User: The target is the molybdopterin-guanine dinucleotide biosynthesis protein B (MobB) domain-containing protein from Bacillus.

Target sequence: MAVGHHPFILQIIGYKNSGKTTMMEKLAAAADKKGWSVGCLKHHGHGGEPDAAKNDSERFSKAGAAVSGVEGEGRLLLSIKKVKWTLEEILDLYVYLNVDCLFIEGYKQAKYKKVVILKSEEDVELLQNAEQVIAVIYRDEKLRGVSFGVPAFHADDPLAVPYLINCMEEENFA

Starting minibinder: DDDLRRFLRRLFRELAAALDDDDAADALRRVLDDFADDAASSGGRYNIVIVIDVGDDRFTFSFIRR

Co-folded model of the target and the binder:
């Protein structure tokens, strides 16, 4: 197998309002700046809120359209319903599209390398069942200096994103 | 741009196979063709956001290219 045929995959794990989306946006921007093609995957559980600027596409989907799209100014919002896909099939799409890296928000049960975001001390329980954690991001100052067995960064630390990007760049991050 | 159109043809092929519905595939082709035409005037940067409902789950994924 040739090294580099796999996208660099990183999951971002955390409870609601922990800053997962913000971290994913920062990572995507940093990877894009390095010239990498970037995929981002967000899994919404039943009842999750969609993004704000989605009215026309969601209205068409609610009316029963299987495929609808809204485009303009270099942006395409595409809605597809009733497609049976597994996580593996979605990941194969990113491989076929030759993305260099893939950031996955959520999917707690998947076993890819992850960064875990801890908003408060109570969130530390996320680490009990997490596999392949490579870093912790914390927001609660009470967690400063706590050892998690992996590097830990405050959410505002400008070195967190560069560290994660560097981990993804190394060949044994697969 | 040729790179964008090549990417969109690959995207179409993979999504159409997953849809397994000729009418849905035709709709997808039209949306992607319209986007390719509009994006040609946007200076080459694009963001494609795809929302897919699979059973009770909803997936949002995006592709960003400089």
């Amino acid at each position: 197998m040739a090294v580099g045929h796999h996208p660099f995959i990183l999951q971002i794990i955390g409870y609601k309002n922990s800053g997962k989306t913000t971290m994913m946006e920062k990572l995507a921007a940093a990877a894009d700046k390095k010239g990498w093609s970037v995929g981002c995957l967000k899994h919404h559980g039943h009842g999750g809120e969609p993004d704000a600027a989605k009215n026309d596409s969601e209205r068409f989907s609610k009316a029963g359209a299987a495929v609808s799209g809204v485009e303009g100014e270099g942006r395409l919002l595409l809605s597809i319903k009733k497609v049976k896909w597994t996580l593996e099939e979605i990941l194969d799409l990113y491989v076929y599209l030759n993305v260099d890296c893939l950031f996955i928000e959520g999917y707690k049960q998947a076993k890819y390398k992850k960064v875990v975001i801890l908003k408060s001390e109570e969130d530390v329980e996320l680490l009990q069942n997490a596999e392949q954690v490579i870093a912790v991001i914390y927001r609660d100052e009470k967690l400063r200096g706590v050892s998690f067995g992996v590097p830990a960064f405050h959410a505002d630390d400008p070195l967190a994103v560069p560290y994660l990007i560097n981990c993804m760049e190394e060949e044994n991050f697969a | 741009d040729d790179d964008l159109r090549r990417f969109l043809r690959r995207l179409f092929r993979e999504l159409a196979a997953a849809l397994d519905d000729d009418d849905a595939a035709d709709a997808l082709r039209r949306v992607l063709d319209d986007f390719a035409d509009d994006a040609a005037s946007s200076g080459g940067r694009y963001n494609i956001v795809i929302v897919i409902d699979v059973g009770d789950d909803r997936f949002t994924f995006s592709f960003i290219r400089r």

All structures and effects on binding here are computed, not measured.

For the first step, how are the binder edits L19I and I52W expected to compare with the starting design, our initial reference?

Reply: Binding is likely impaired. Loop residue L19 rests against target V67 and V83, and I52 in strand 1 against target W85. The variant has no reliable pose. Its new side chains may fit these hydrophobic spots poorly, but neither can be singled out. The reference stays.

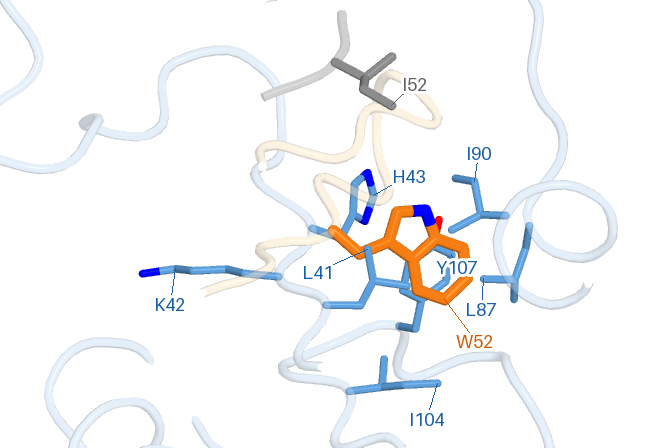
I52W laid onto the earlier design's pose near target L41, H43 and I90, with the old side chain gray, the new one orange and target residues blue. The close-ups each come from a single predicted structure, whose polar contacts are dashed; the description keeps to bonds found in a majority of the models.

User: Do E14G and F61L improve, impair or maintain binding?

Reply: They likely improve it, and this becomes the reference. In helix 1, G14 gives up most of E14's packing against target L93 and Y96, while binder R10 gains contact with Y96. In strand 2, L61 keeps the phenylalanine's contacts with target L41 and Y94 and adds I90. Flexible leucine may fit this hydrophobic patch better, though the edits share the credit.

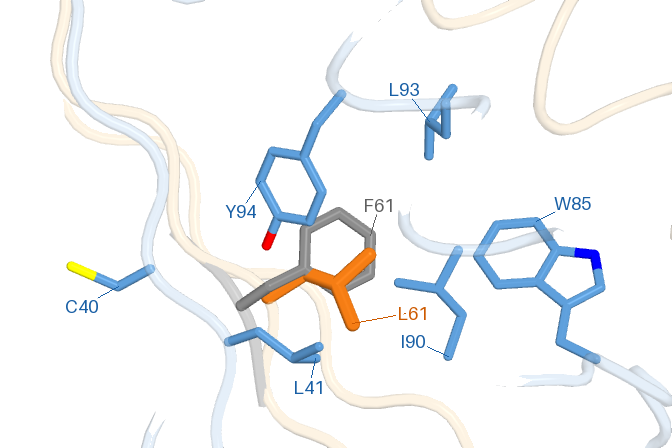
F61L beside target L41, I90 and Y94.

User: What consequence do I50K and L61T have?

Reply: Predicted binding becomes much weaker, with no dependable pose, so both are dropped. I50 in strand 1 lies against target L78 and I80, and L61 against target L41, I90 and Y94. A charge and a small polar group are plausibly poor partners for such greasy surfaces.

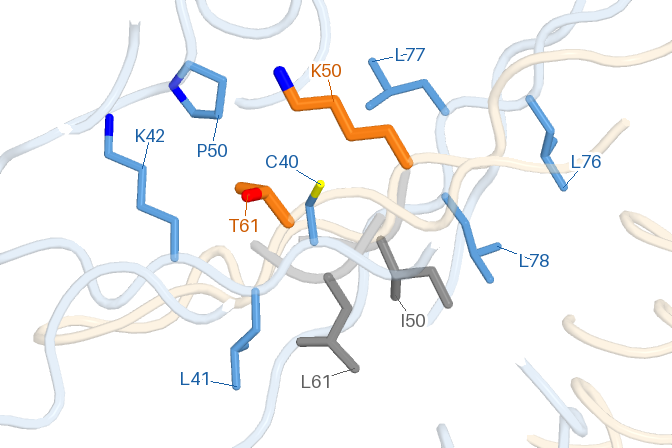
L61T and I50K with target L41, L76 and L78.

User: Is the F59Y version a better binder than the reference?

Reply: Yes, it is predicted to be, and it takes over as the reference. This strand 2 ring keeps its contacts with target H43 and I90 and now also meets L41. Later models show Y59 hydrogen-bonding to the backbone of target W85, so the added hydroxyl may contribute.

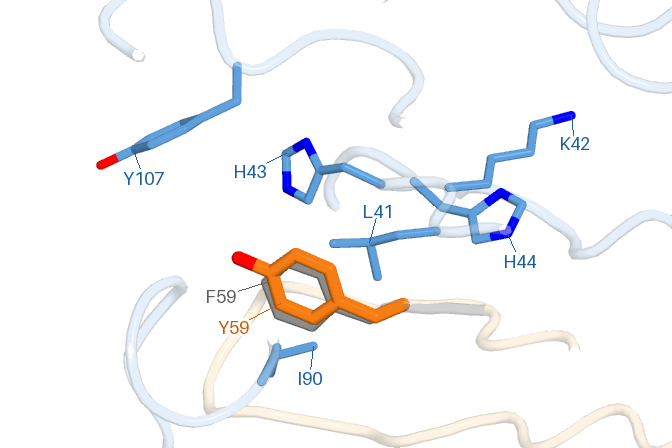
F59Y among target L41, H43 and I90.

User: What is the expected outcome of L15V, D34Y, V54L and R66Y?

Reply: Binding is likely severely impaired, and the reference stands. L15 in helix 1 contacts target I80 and W85, loop residue V54 also contacts W85, and terminal R66 forms a salt bridge with target D32. D34 in helix 2 only grazes target E71. No trustworthy pose emerges for the variant. Shortening L15 could leave a hydrophobic gap, but the cause is unresolved.

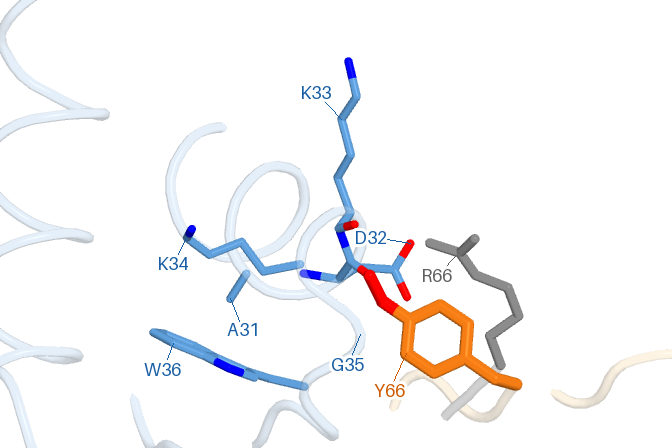
R66Y near target D32, K33 and G35.

User: How would you estimate the effect of V31I and F35Y?

Reply: They likely improve binding, and both are kept. In helix 2, the longer I31 adds target S68 and L76 to valine's contacts with G69 and L78. Y35 stays against target E71, G74 and L76, loses R75, and hydrogen-bonds to the G74 backbone as binder N47 lets go of it. Fuller packing and the new hydroxyl could both help.

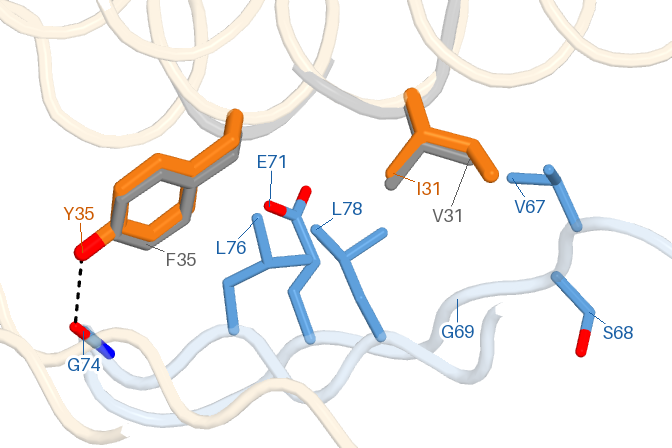
F35Y and V31I facing target G69, E71, G74, L76 and L78.

User: What do N47D, V51I and I64R do to binding?

Reply: Predicted binding becomes stronger, giving a new reference. D47 in strand 1 adds a salt bridge with target R75, and R64 in strand 2 adds one with target D32, although it also lies near the like-charged R75. Both keep their backbone pairing, and I51 pairs with target L78 and I80 just as valine does. Charge matching is a plausible explanation.

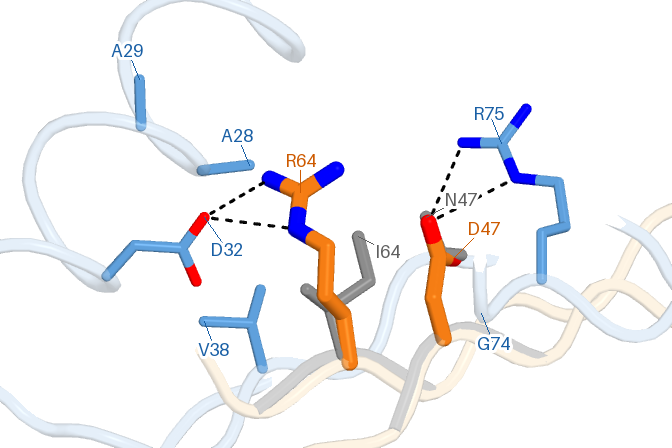
I64R and N47D with target D32, V38 and R75.

User: Does the version with I52W and D56Y bind better than the reference?

Reply: No, it is predicted to bind less well and is set aside. Like isoleucine, W52 contacts target I80, V83 and W85, and it adds a hydrogen bond to the V83 backbone. Nearby, however, binder L15 loses target I80, D53 loses its pairing with target V83, and D20 its salt bridge with target K84. Loop position 56 merely brushes the target either way. The bulky ring may displace its neighbours, which would also fit the first step.

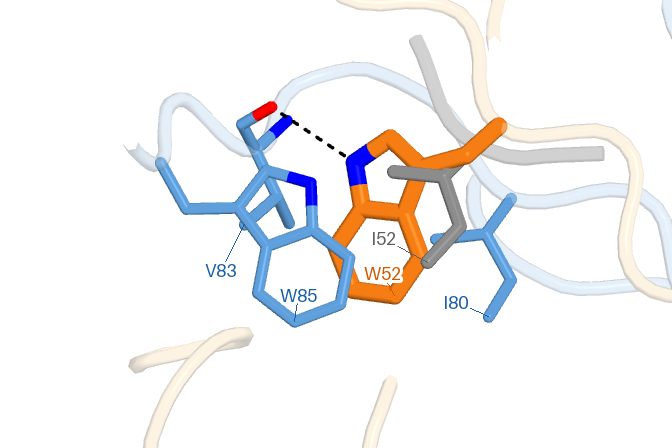
I52W beside target I80, V83 and W85.

User: How should Y35L and R65I fare against the reference?

Reply: Binding is likely greatly impaired, so neither is kept. L35 still touches target E71 and L76 but loses tyrosine's packing and hydrogen bond at G74, and binder I31 slips off L76. In strand 2, R65 leans on target S37, whereas I65 finds no lasting partner. The lost ring and hydroxyl may matter, but their effect is not isolated.

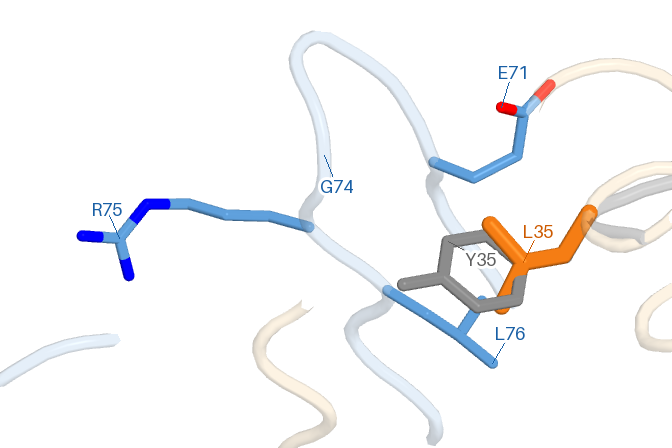
Y35L facing target E71, G74, R75 and L76.

User: Would A18R, A39N, V54D and S62T raise, lower or maintain binding?

Reply: They likely raise it, and all four enter the reference. In helix 1, R18 keeps alanine's contact with target W85 and adds a salt bridge to E89 and a hydrogen bond to the K84 backbone. D54 trades contact with target V83 for a salt bridge with K84, which binder D20 releases. N39 in helix 2 only skims the target, and T62 in strand 2 repeats serine's contacts with target C40 and Y94. The new charge pairs are the likeliest contributors.

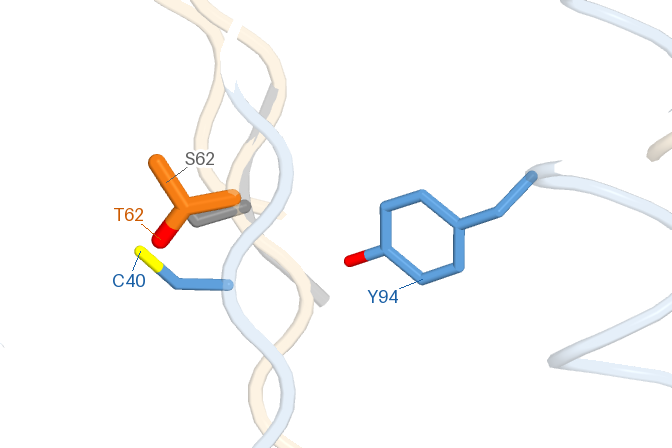
S62T beside target C40 and Y94.

User: What follows from Y35W, I52V and R64F?

Reply: Predicted binding becomes weaker, and the reference holds. W35 loses target G74 and R75, including the hydrogen bond to G74. V52 still touches target W85. F64 lies against target A28, D32 and V38 but cannot form arginine's salt bridge, and binder R66 and R18 lose theirs too. The added packing apparently fails to repay the lost polar contacts.

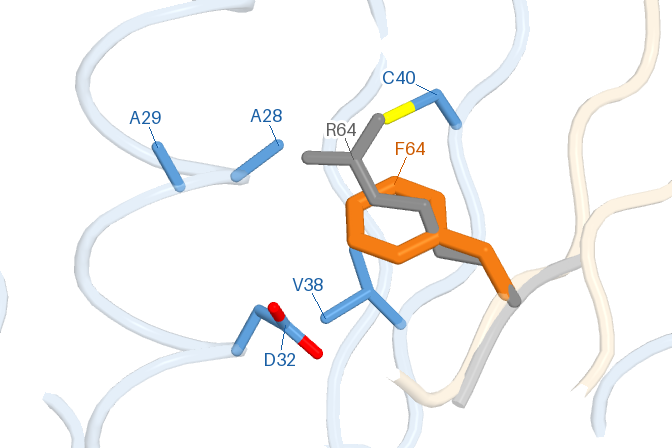
R64F near target A28, D32 and V38.

User: Is the version with D38T and R65K a better binder?

Reply: No, the two are predicted to be on par, so the reference is unchanged. T38 in helix 2 removes a like charge beside target E71, but also most of the contact with it. K65 stays on target S37 and hydrogen-bonds to the G35 backbone. Small gains and losses may cancel.

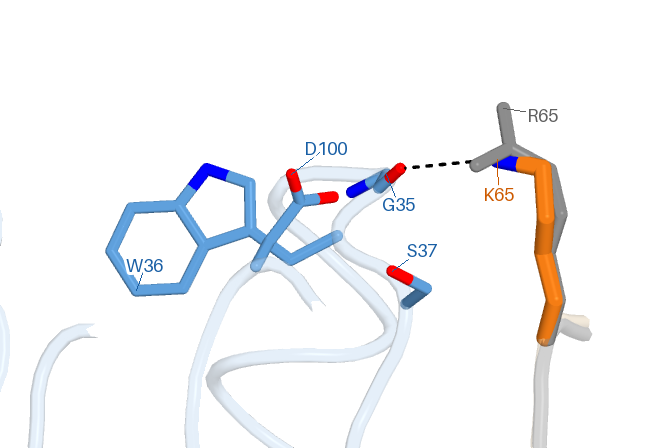
R65K beside target G35 and S37.

User: What outcome is expected from R18Y, N39K and D56V?

Reply: Binding is likely impaired, and these edits are dropped. Y18 still lies on target W85 and E89 but loses the E89 salt bridge and the hydrogen bond to K84. V56 gives up aspartate's salt bridge with target K84 and most of its contact with H46. Position 39 remains marginal. Undoing the charge pairs probably accounts for the decline.

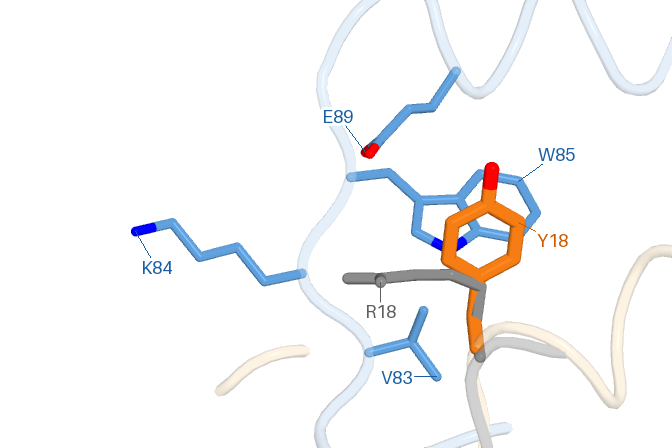
R18Y near target K84, W85 and E89.

User: Are L15Q, R18Q, L19R and D34E likely to help, hurt or change nothing?

Reply: They likely hurt binding badly, and none is kept. No credible pose is found. Polar side chains replace L15, which contacts target I80 and W85, and L19, which contacts target V67. Q18 lacks the charge to pair with target E89, while position 34 hardly meets the target. Lost hydrophobic packing is a reasonable suspect, alongside the lost charge.

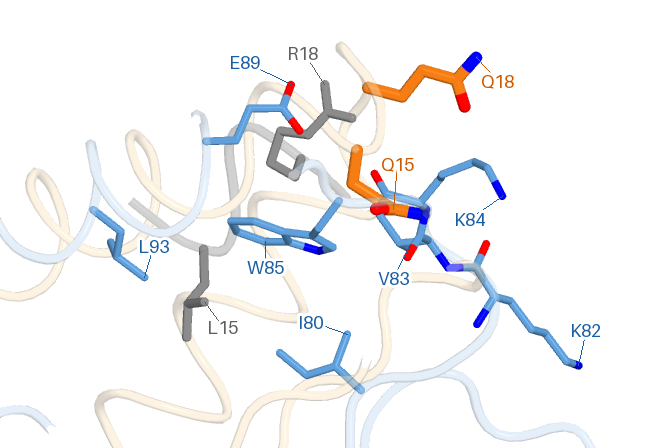
L15Q and R18Q laid onto the earlier design's pose near target I80, W85 and E89.

User: What effect do R6D, R13D, V49T and Y59E have?

Reply: Predicted binding is about unchanged, and the reference stays. Positions 6 and 13 in helix 1 have little or no target contact. T49 preserves valine's strand pairing with target L76 and L78 and its contact with L77. E59 loses the hydrogen bond to target W85 but still lies against L41 and I90, and hydrogen-bonds to H43 as binder D57 stops doing so. A ring therefore seems dispensable here.

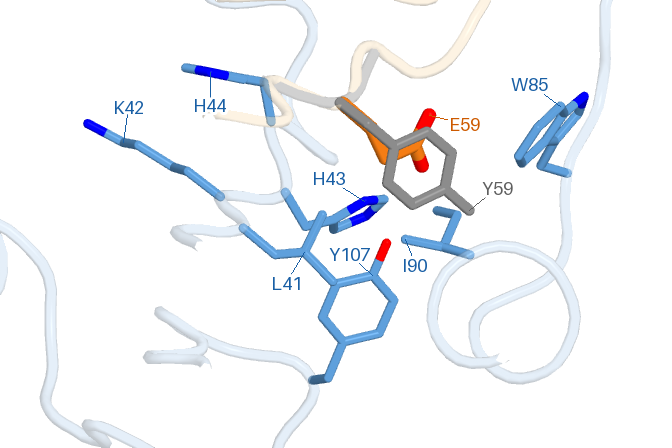
Y59E among target L41, H43, W85 and I90.

User: Does the version with L28I, D53S, T62V and R66Y beat the reference?

Reply: No, they are predicted to be about equal, so the reference is retained. I28 in helix 2 keeps target V67 and swaps L78 for I80. S53 in strand 1 and V62 preserve their backbone hydrogen bonds, which need no particular side chain. Y66 touches target D32 without the salt bridge, and binder R18 exchanges its salt bridge with target E89 for other contacts. Neither bridge appears indispensable.

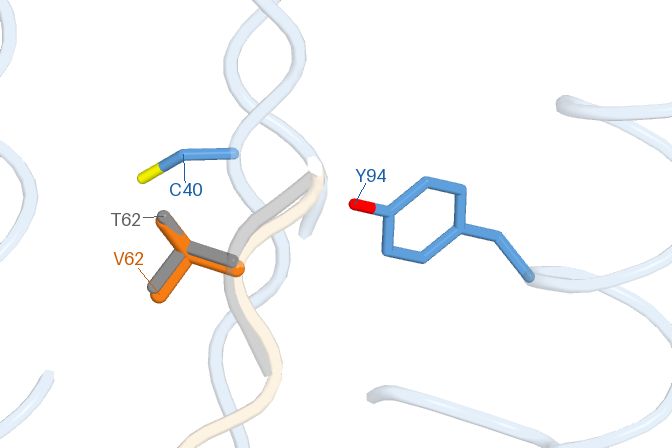
T62V beside target C40 and Y94.

User: Which design is best overall, and what does this target want?

Reply: The best comes from the tenth step and is predicted to bind far better than the start, with a confidently modelled interface. It carries E14G, A18R, V31I, F35Y, A39N, N47D, V51I, V54D, F59Y, F61L, S62T and I64R.

Final sequence: DDDLRRFLRRLFRGLAARLDDDDAADALRRILDDYADDNASSGGRYDIVIIIDDGDDRYTLTFRRR

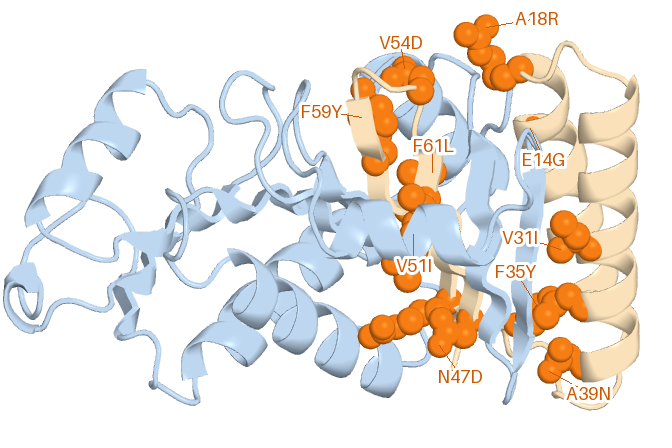
The final complex, with the target pale blue, the binder pale orange and side chains that differ from the start as orange spheres.

The predictions favor two binder strands paired with the target backbone: residues 47 to 53 along target L76 to K82, and 58 to 64 along target H44 to V38. Around them, they favor well-fitted hydrophobic side chains: L15, I50 and I52 against target L78, I80 and W85, L19 on V67, I31 on L76 and L78, and L61 on L41, I90 and Y94.

Tyrosine is favored at binder position 35, where it reaches the target G74 backbone, and over phenylalanine at 59, though glutamate is tolerated there. Complementary charges also feature: binder R18 with target E89, D47 with R75, D54 and D56 with K84, and R64 with D32.

The predictions argue against polar residues at 15, 19, 50 and 61, shortening L15, tryptophan at 52, leucine or tryptophan at 35, and aromatic replacements for R18 or R64. Because these edits come in groups, the warnings apply most firmly to the combinations tried.